Scientist: How does the starting design, an 86-residue minibinder, sit on this DUF2171 domain-containing protein from Alphaproteobacteria?

Target: MDTITHAQVGGPPHDWRGLIVIDLATGSPVGEVIEVNTAEGWLQRYVTDESGSVVSDGDGAKRERVEGDFEIRRP

Starting design: MSKKRKIKLLKKAIKANKKVMKSDDAEIIQDKYGRILVIIANVLPAAKAREFTRKGFGSNILSQGPSDDEILDELKELLKEVKNLN

Predicted starting complex, target first:
């Protein structure tokens, strides 16, 4: 059983690099994902402004939680 | 922002990327990637920051993209470019 339902930058899983997160509603990949849980139906990602630049939040990058139907795929 | 401050920030981004390359701690890796992206957004004009993010850096975080070595090389190239500004 190689289905992945939870992944994050830095792991687990240890082979987290290159995992692809698909938004099942659009069929399109989601970028800037930090953590995703497909069983619970959410992901966390970096917030970008309209120019595509990461938005700061005090000491670091601003994050947002997105609810939805997601799937994790291997490249 | 002054040229000297840009250079200091880019050197910090390079250090952060090297920390990512040596770390097994997810929280540290996530923190350092975020700091690199914020530095890029502050140091470069908006168009160049967007180009950096879109072409590879953002897709390397969980999605498929360049390796940490490739990100390091890009940061070093940016540092060279900034050092050559008038």
């Amino acid at each position: 059983m190689d289905t992945i339902t939870h992944a994050q930058v830095g792991g687990p899983p240890h082979d987290w690099r290159g995992l692809i997160v698909i938004d099942l509603a659009t069929g399109s990949p989601v970028g800037e994902v930090i953590e995703v849980n497909t069983a619970e139906g959410w992901l966390q990602r970096y917030v970008t402004d309209e120019s595509g630049s990461v938005v700061s939040d005090g000491d670091g990058a601003k994050r947002e939680r997105v609810e939805g139907d997601f799937e994790i795929r291997r490249p | 922002m002054s040229k000297k401050r840009k250079i200091k920030l880019l050197k910090k981004a390079i250090k952060a990327n090297k920390k990512v390359m040596k770390s097994d701690d997810a929280e540290i890796i996530q923190d350092k990637y975020g700091r690199i992206l914020v530095i890029i957004a502050n140091v470069l004009p908006a168009a160049k920051a967007r180009e950096f993010t879109r072409k590879g850096f953002g897709s390397n975080i969980l999605s498929q993209g360049p390796s940490d070595d490739e990100i390091l090389d890009e940061l070093k190239e940016l540092l060279k470019e900034v050092k050559n500004l008038n």

Colleague: The binder's second helix lies across target V9, I34, Y46 and V54. A binder loop sets I61 and L62 against hydrophobic side chains, while D68 in the fourth helix pairs with target R17. All structures and binding effects here are computed, not measured.

Scientist: What happens with Y33I and T53L?

Colleague: The variant ranks about level with the start. In the second helix, Y33 packs on target V9 and hydrogen-bonds to R17, whereas isoleucine touches Y46 instead. In the third, leucine rests on target E32, which threonine only grazes. These changes may offset each other, and neither mutation is kept.

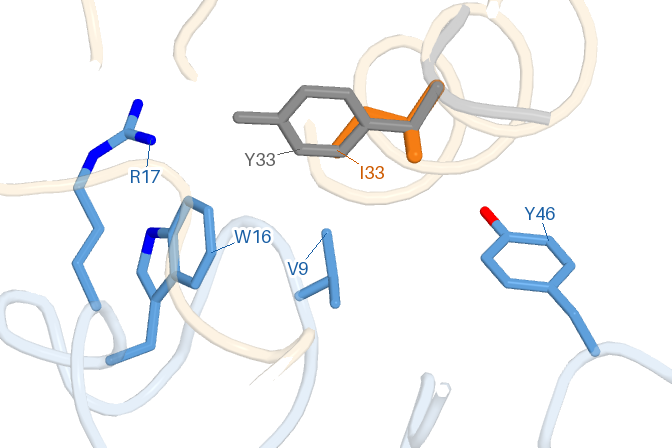
Y33I near target V9, R17 and Y46, with the old side chain gray, the new one orange and target residues blue. Here and below, any dashes link polar atoms that lie close in one sampled model; only those that persist from model to model count as bonds in the text.

Scientist: And L62F in the loop?

Colleague: Predicted affinity is essentially unchanged. Phenylalanine retains leucine's contacts with target W16, L19, V21 and V33 and also reaches A7, Q8 and V9. The patch seems to accommodate a ring without rewarding it, so leucine stays.

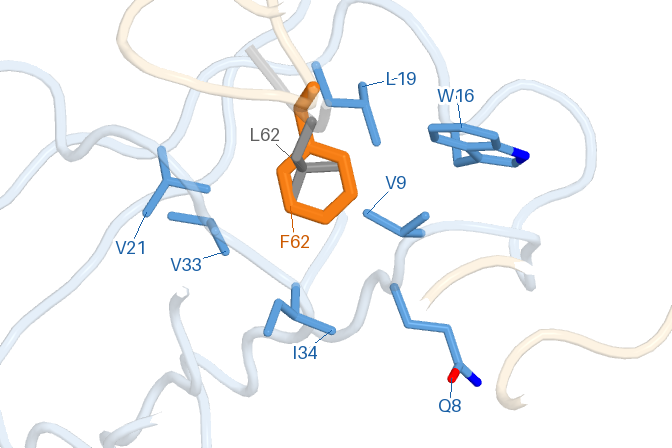
L62F among target V9, W16, L19 and V33.

Scientist: Suppose L62F comes with I61V?

Colleague: That also scores about even with the start. Valine gives up isoleucine's packing on target V9, V33 and Y46, phenylalanine has no lasting contact, and binder S63 loses its backbone bond to target L19. The contacts don't explain why this costs so little.

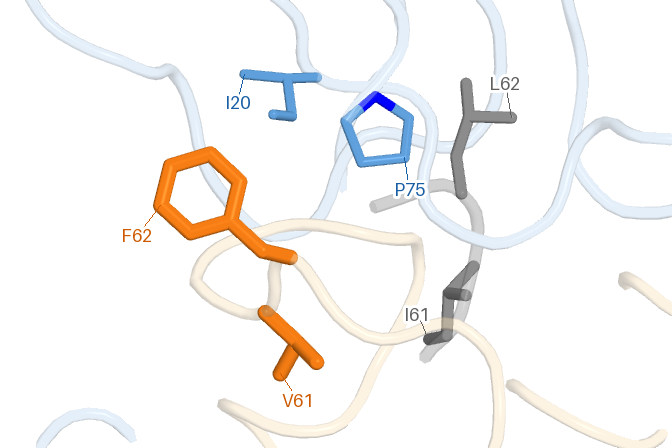
L62F and I61V near target I20 and P75, with the old binder laid onto the new pose.

Scientist: What about A26V with I29Y?

Colleague: The variant ranks far lower. Both original helix residues lie against target G10, with A26 also touching Q8, and the variant has no reliable placement. Larger side chains may crowd this close approach to the target's backbone, though either mutation could be responsible.

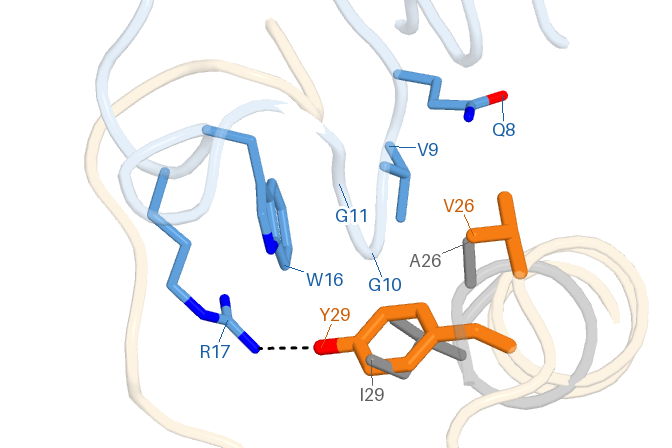
A26V and I29Y beside target Q8, V9 and G10.

Scientist: How do G34I and S63V fare?

Colleague: Predicted affinity decreases sharply. Originally, binder G34 hydrogen-bonds through its backbone to target Y46, and S63 pairs backbones with target L19. The variant's position is too uncertain to read new contacts, but a branched side chain might obstruct either site.

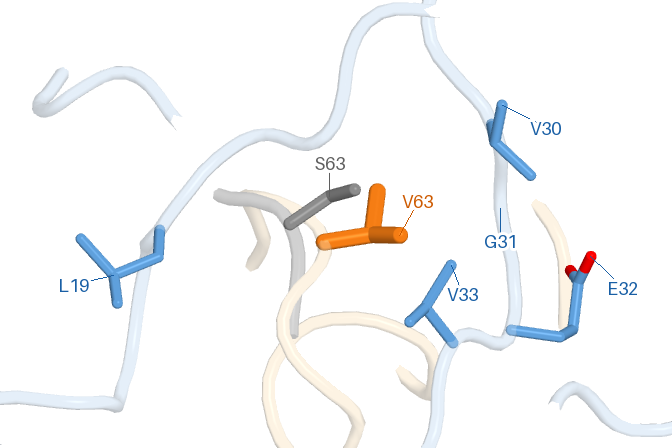
S63V near target L19, G31 and E32.

Scientist: What does L62E with D68G do?

Colleague: The ranking hardly moves. Glutamate leaves the hydrophobic patch that leucine fills, and glycine forfeits the salt bridge to target R17. Binder G34 and S63 lose their backbone bonds too. The contacts don't account for the level outcome, and the starting residues remain.

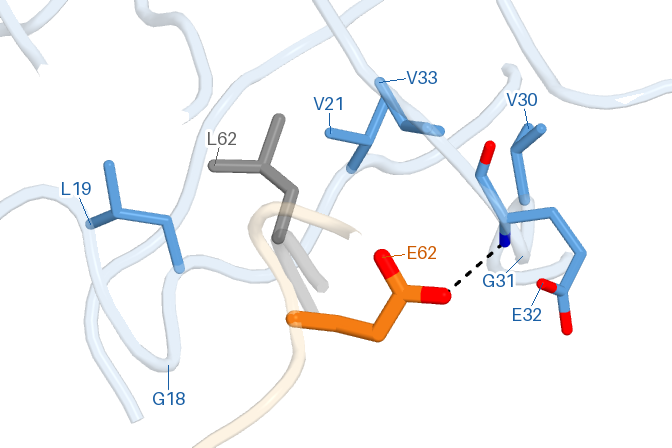
L62E near target G18, L19 and G31.

Scientist: And reversing a charge with R35E?

Colleague: It scores much like the start. This helix arginine hydrogen-bonds to the backbone of target D59, while glutamate finds no stable partner. That bond appears dispensable, but nothing is gained, so arginine stays.

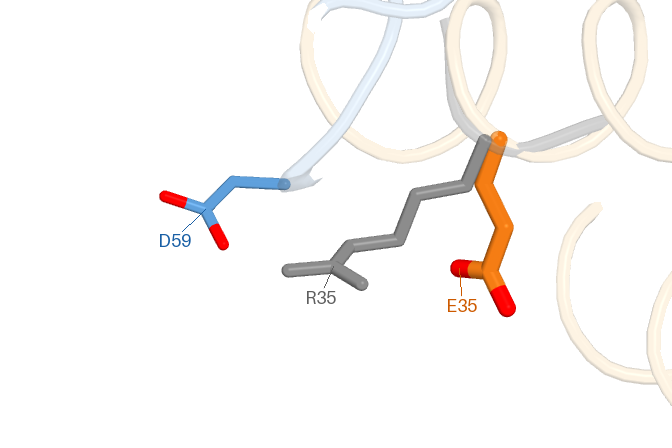
R35E beside target D59.

Scientist: How about G34M and L62M?

Colleague: The variant is predicted to bind much more weakly. No dependable arrangement replaces glycine's bond to target Y46 and leucine's hydrophobic packing. Since position 62 tolerates quite different residues in other variants, position 34 is the likelier cause.

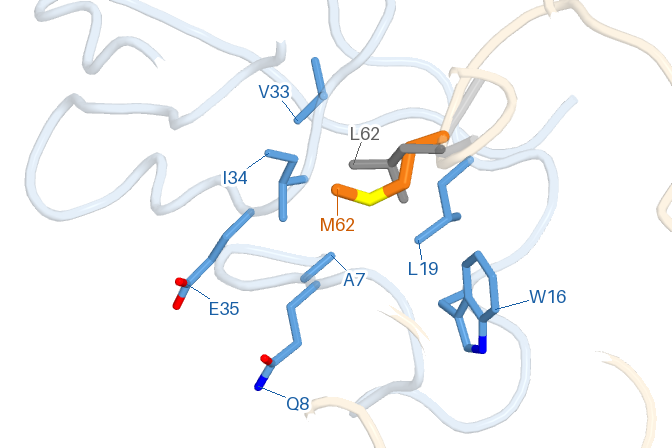
L62M near target W16, L19 and V33.

Scientist: What does G34F do alone?

Colleague: It scores far below the start, with no well-defined binding position. This isolates position 34. Glycine has no side chain and probably lets the helix get close enough to hydrogen-bond with target Y46, leaving no space for a ring.

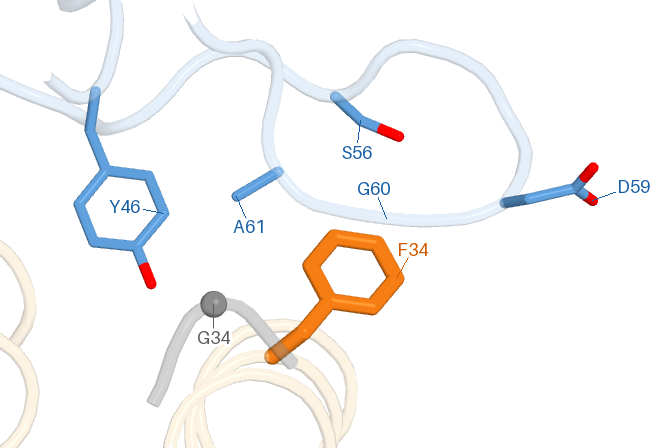
G34F near target Y46, S56 and A61.

Scientist: What about Q30S with Y33H?

Colleague: Predicted affinity decreases. Binder Q30 hydrogen-bonds to target Q8, R63 and the V9 backbone and packs on V9 and I34, while Y33 reaches target V9 and R17. The variant's placement is uncertain. Shorter side chains may fail to span those distances, but their effects can't be separated.

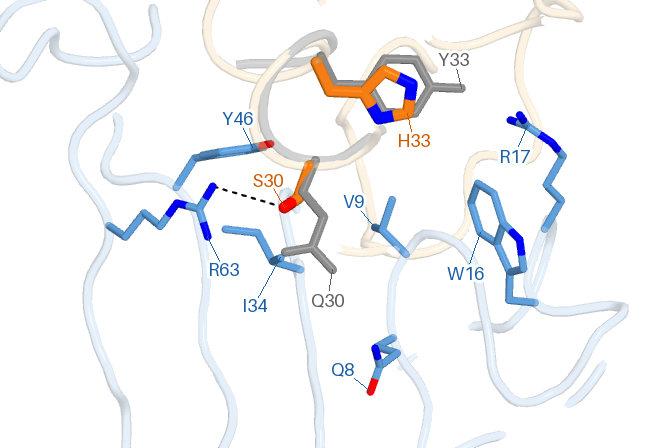
Q30S and Y33H near target Q8, V9, R17 and R63.

Scientist: And R50Q with I61Q?

Colleague: The pair ranks alongside the start. In the third helix, glutamine preserves arginine's contacts with target S51 and G52, so those need no charge. At 61, glutamine abandons isoleucine's hydrophobic packing, and backbone bonds from binder G34 and S63 disappear. Why the ranking holds is unclear, and neither mutation is adopted.

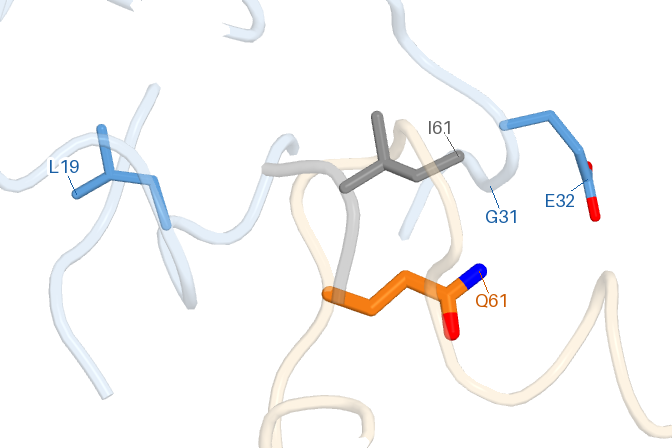
I61Q near target L19, G31 and E32, with the old binder laid onto the new pose.

Scientist: What happens with Q30K?

Colleague: It is predicted to bind more tightly and becomes the best design so far. Lysine keeps glutamine's hydrogen bond to target Q8 and its packing on V9 and I34. It drops the bonds to target R63 and the V9 backbone but forms a salt bridge with E35, while binder E27 now pairs with target R63. A long side chain with a positive tip seems to suit this hydrophobic surface bordered by an acid.

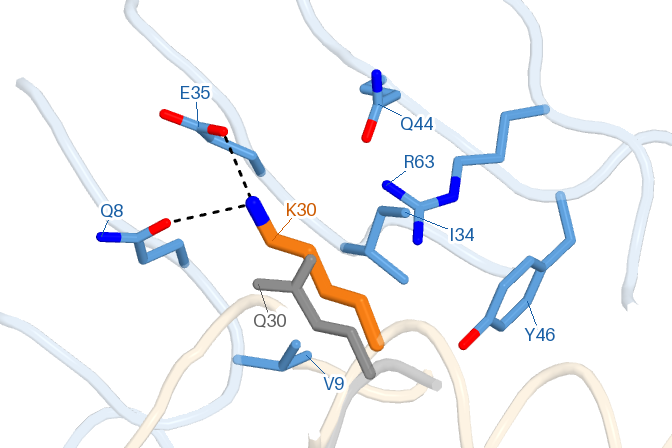
Q30K among target Q8, V9, I34, E35 and R63.

Scientist: Building on that, what do N60G and I61P do?

Colleague: The variant ranks higher, and both mutations carry forward. Position 60 barely meets the target before or after. Proline packs on target E32, I34 and Y46, where isoleucine touches V9 and Y46. Binder D31 and R54 gain salt bridges to target R63 and E32, respectively, though Y33 loses its bond to R17. Flexible glycine beside rigid proline may reshape the loop favorably, but neither can be credited alone.

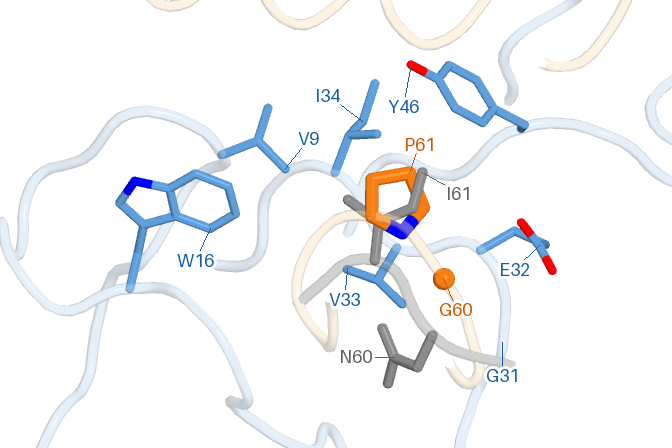
I61P and N60G near target E32, I34 and Y46.

Scientist: How do Y33E and R50H compare?

Colleague: They score far below the best design so far. Tyrosine now packs on target W16, which glutamate only brushes, while histidine keeps arginine's bond to the backbone of target S51. The binder shifts, and its D31 and R54 salt bridges break. Putting a charge in place of a ring beside tryptophan is a plausible cause, though R50H may contribute.

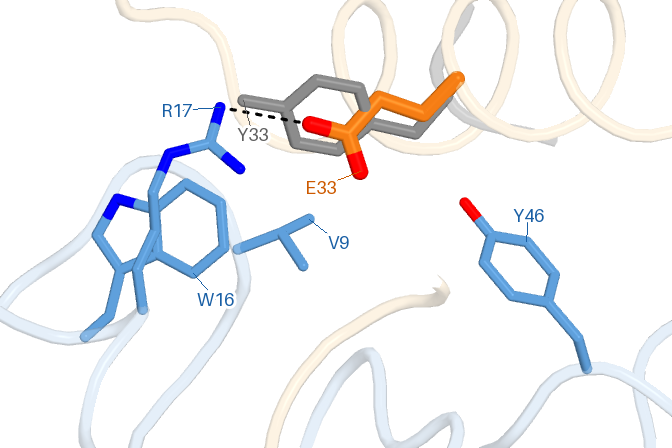
Y33E near target V9, W16 and Y46.

Scientist: What about G65I and P66L?

Colleague: Predicted affinity increases greatly, making this the best design so far. Neither new loop residue contacts the target steadily, and of the old pair only proline skims target R17. Elsewhere, binder Q64 gains a hydrogen bond to target R17, A26 packs on G10 and Y33 on V9, while the R54 salt bridge goes. The benefit is presumably indirect, perhaps through loop shape, and the contacts leave its size unexplained.

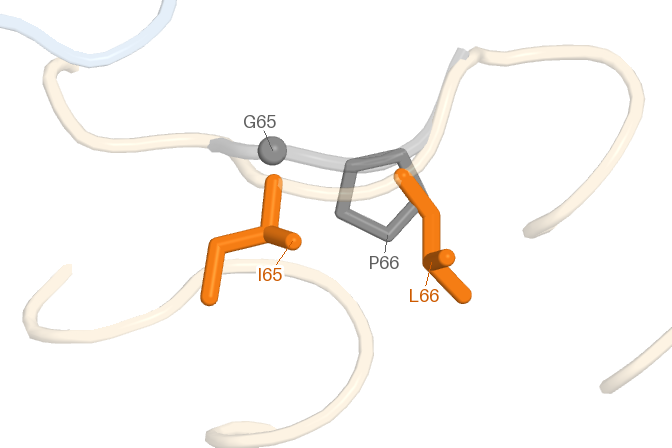
P66L and G65I, with no target residue close enough to be drawn.

Scientist: And Y33N with D68S?

Colleague: This variant ranks far lower and has no trustworthy placement. It gives up the tyrosine packed on target V9 and W16 and the aspartate paired with R17. An earlier variant loses that salt bridge without penalty, which casts suspicion on Y33N, although the loop is different there.

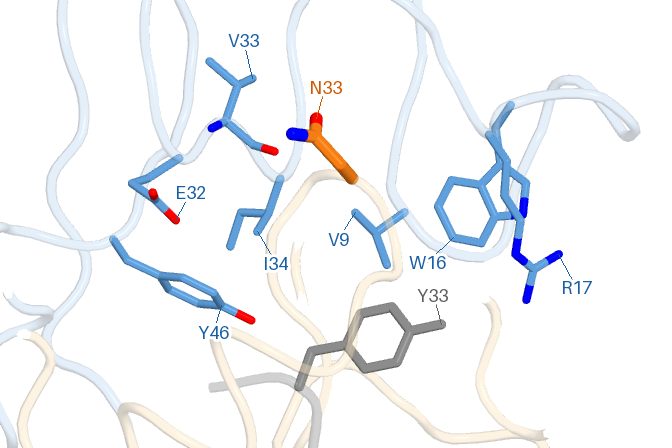
Y33N near target V9, W16 and R17, with the variant laid onto the earlier design's pose.

Scientist: What do G34S and V38F give?

Colleague: They are predicted to bind far more weakly than the best design so far. Serine packs on target Y46 in place of glycine's backbone bond and hydrogen-bonds to the backbone of target A61. Phenylalanine keeps valine's contact with target S56 but loses A61, and the binder's D31 salt bridge breaks. The added bulk may displace the helix, consistent with the other replacements of G34, though V38F could share the blame.

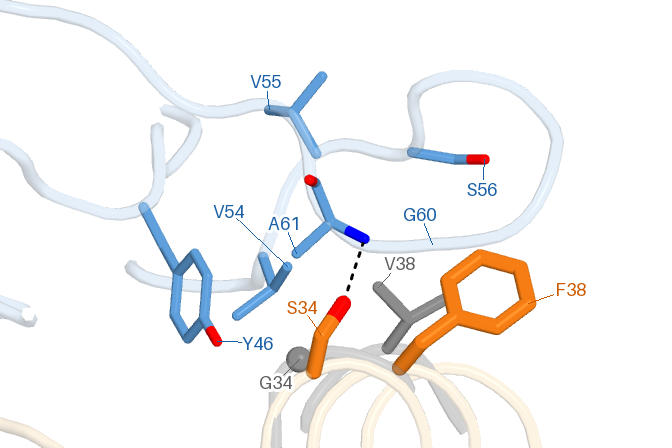
V38F and G34S near target Y46, S56 and A61.

Scientist: Which design is best overall?

Colleague: The one carrying Q30K, N60G, I61P, G65I and P66L. It ranks far above the start, and its interface is predicted with confidence.

Final design: MSKKRKIKLLKKAIKANKKVMKSDDAEIIKDKYGRILVIIANVLPAAKAREFTRKGFGSGPLSQILSDDEILDELKELLKEVKNLN

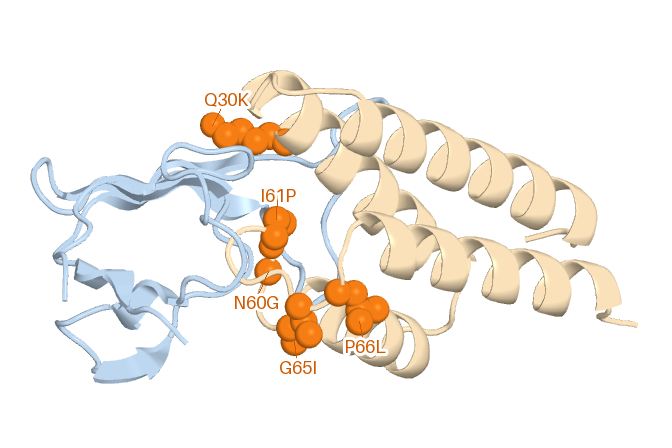
The whole final complex, with the target pale blue, the binder pale orange and side chains that differ from the start as orange spheres.

Scientist: So what does this target want from a binder?

Colleague: The predictions favor a close-fitting helix with glycine at 34 against target Y46, and lysine at 30 reaching over target V9 and I34 to E35. Acidic binder residues at 27 and 31 meet target R63, while L37 and V38 supply hydrophobic packing. Position 33 seems to suit a sizable, largely nonpolar side chain near target V9 and W16.

In the binder's loop, they favor G60 with P61 and I65 with L66, each supported only as a pair. Leucine at 62 fills the patch around target W16, L19 and V33, though that position tolerates change. Above all, they argue against a side chain at 34. More tentatively, they disfavor added bulk at 26, 29 and 38, a short residue at 30, and smaller polar or charged residues at 33.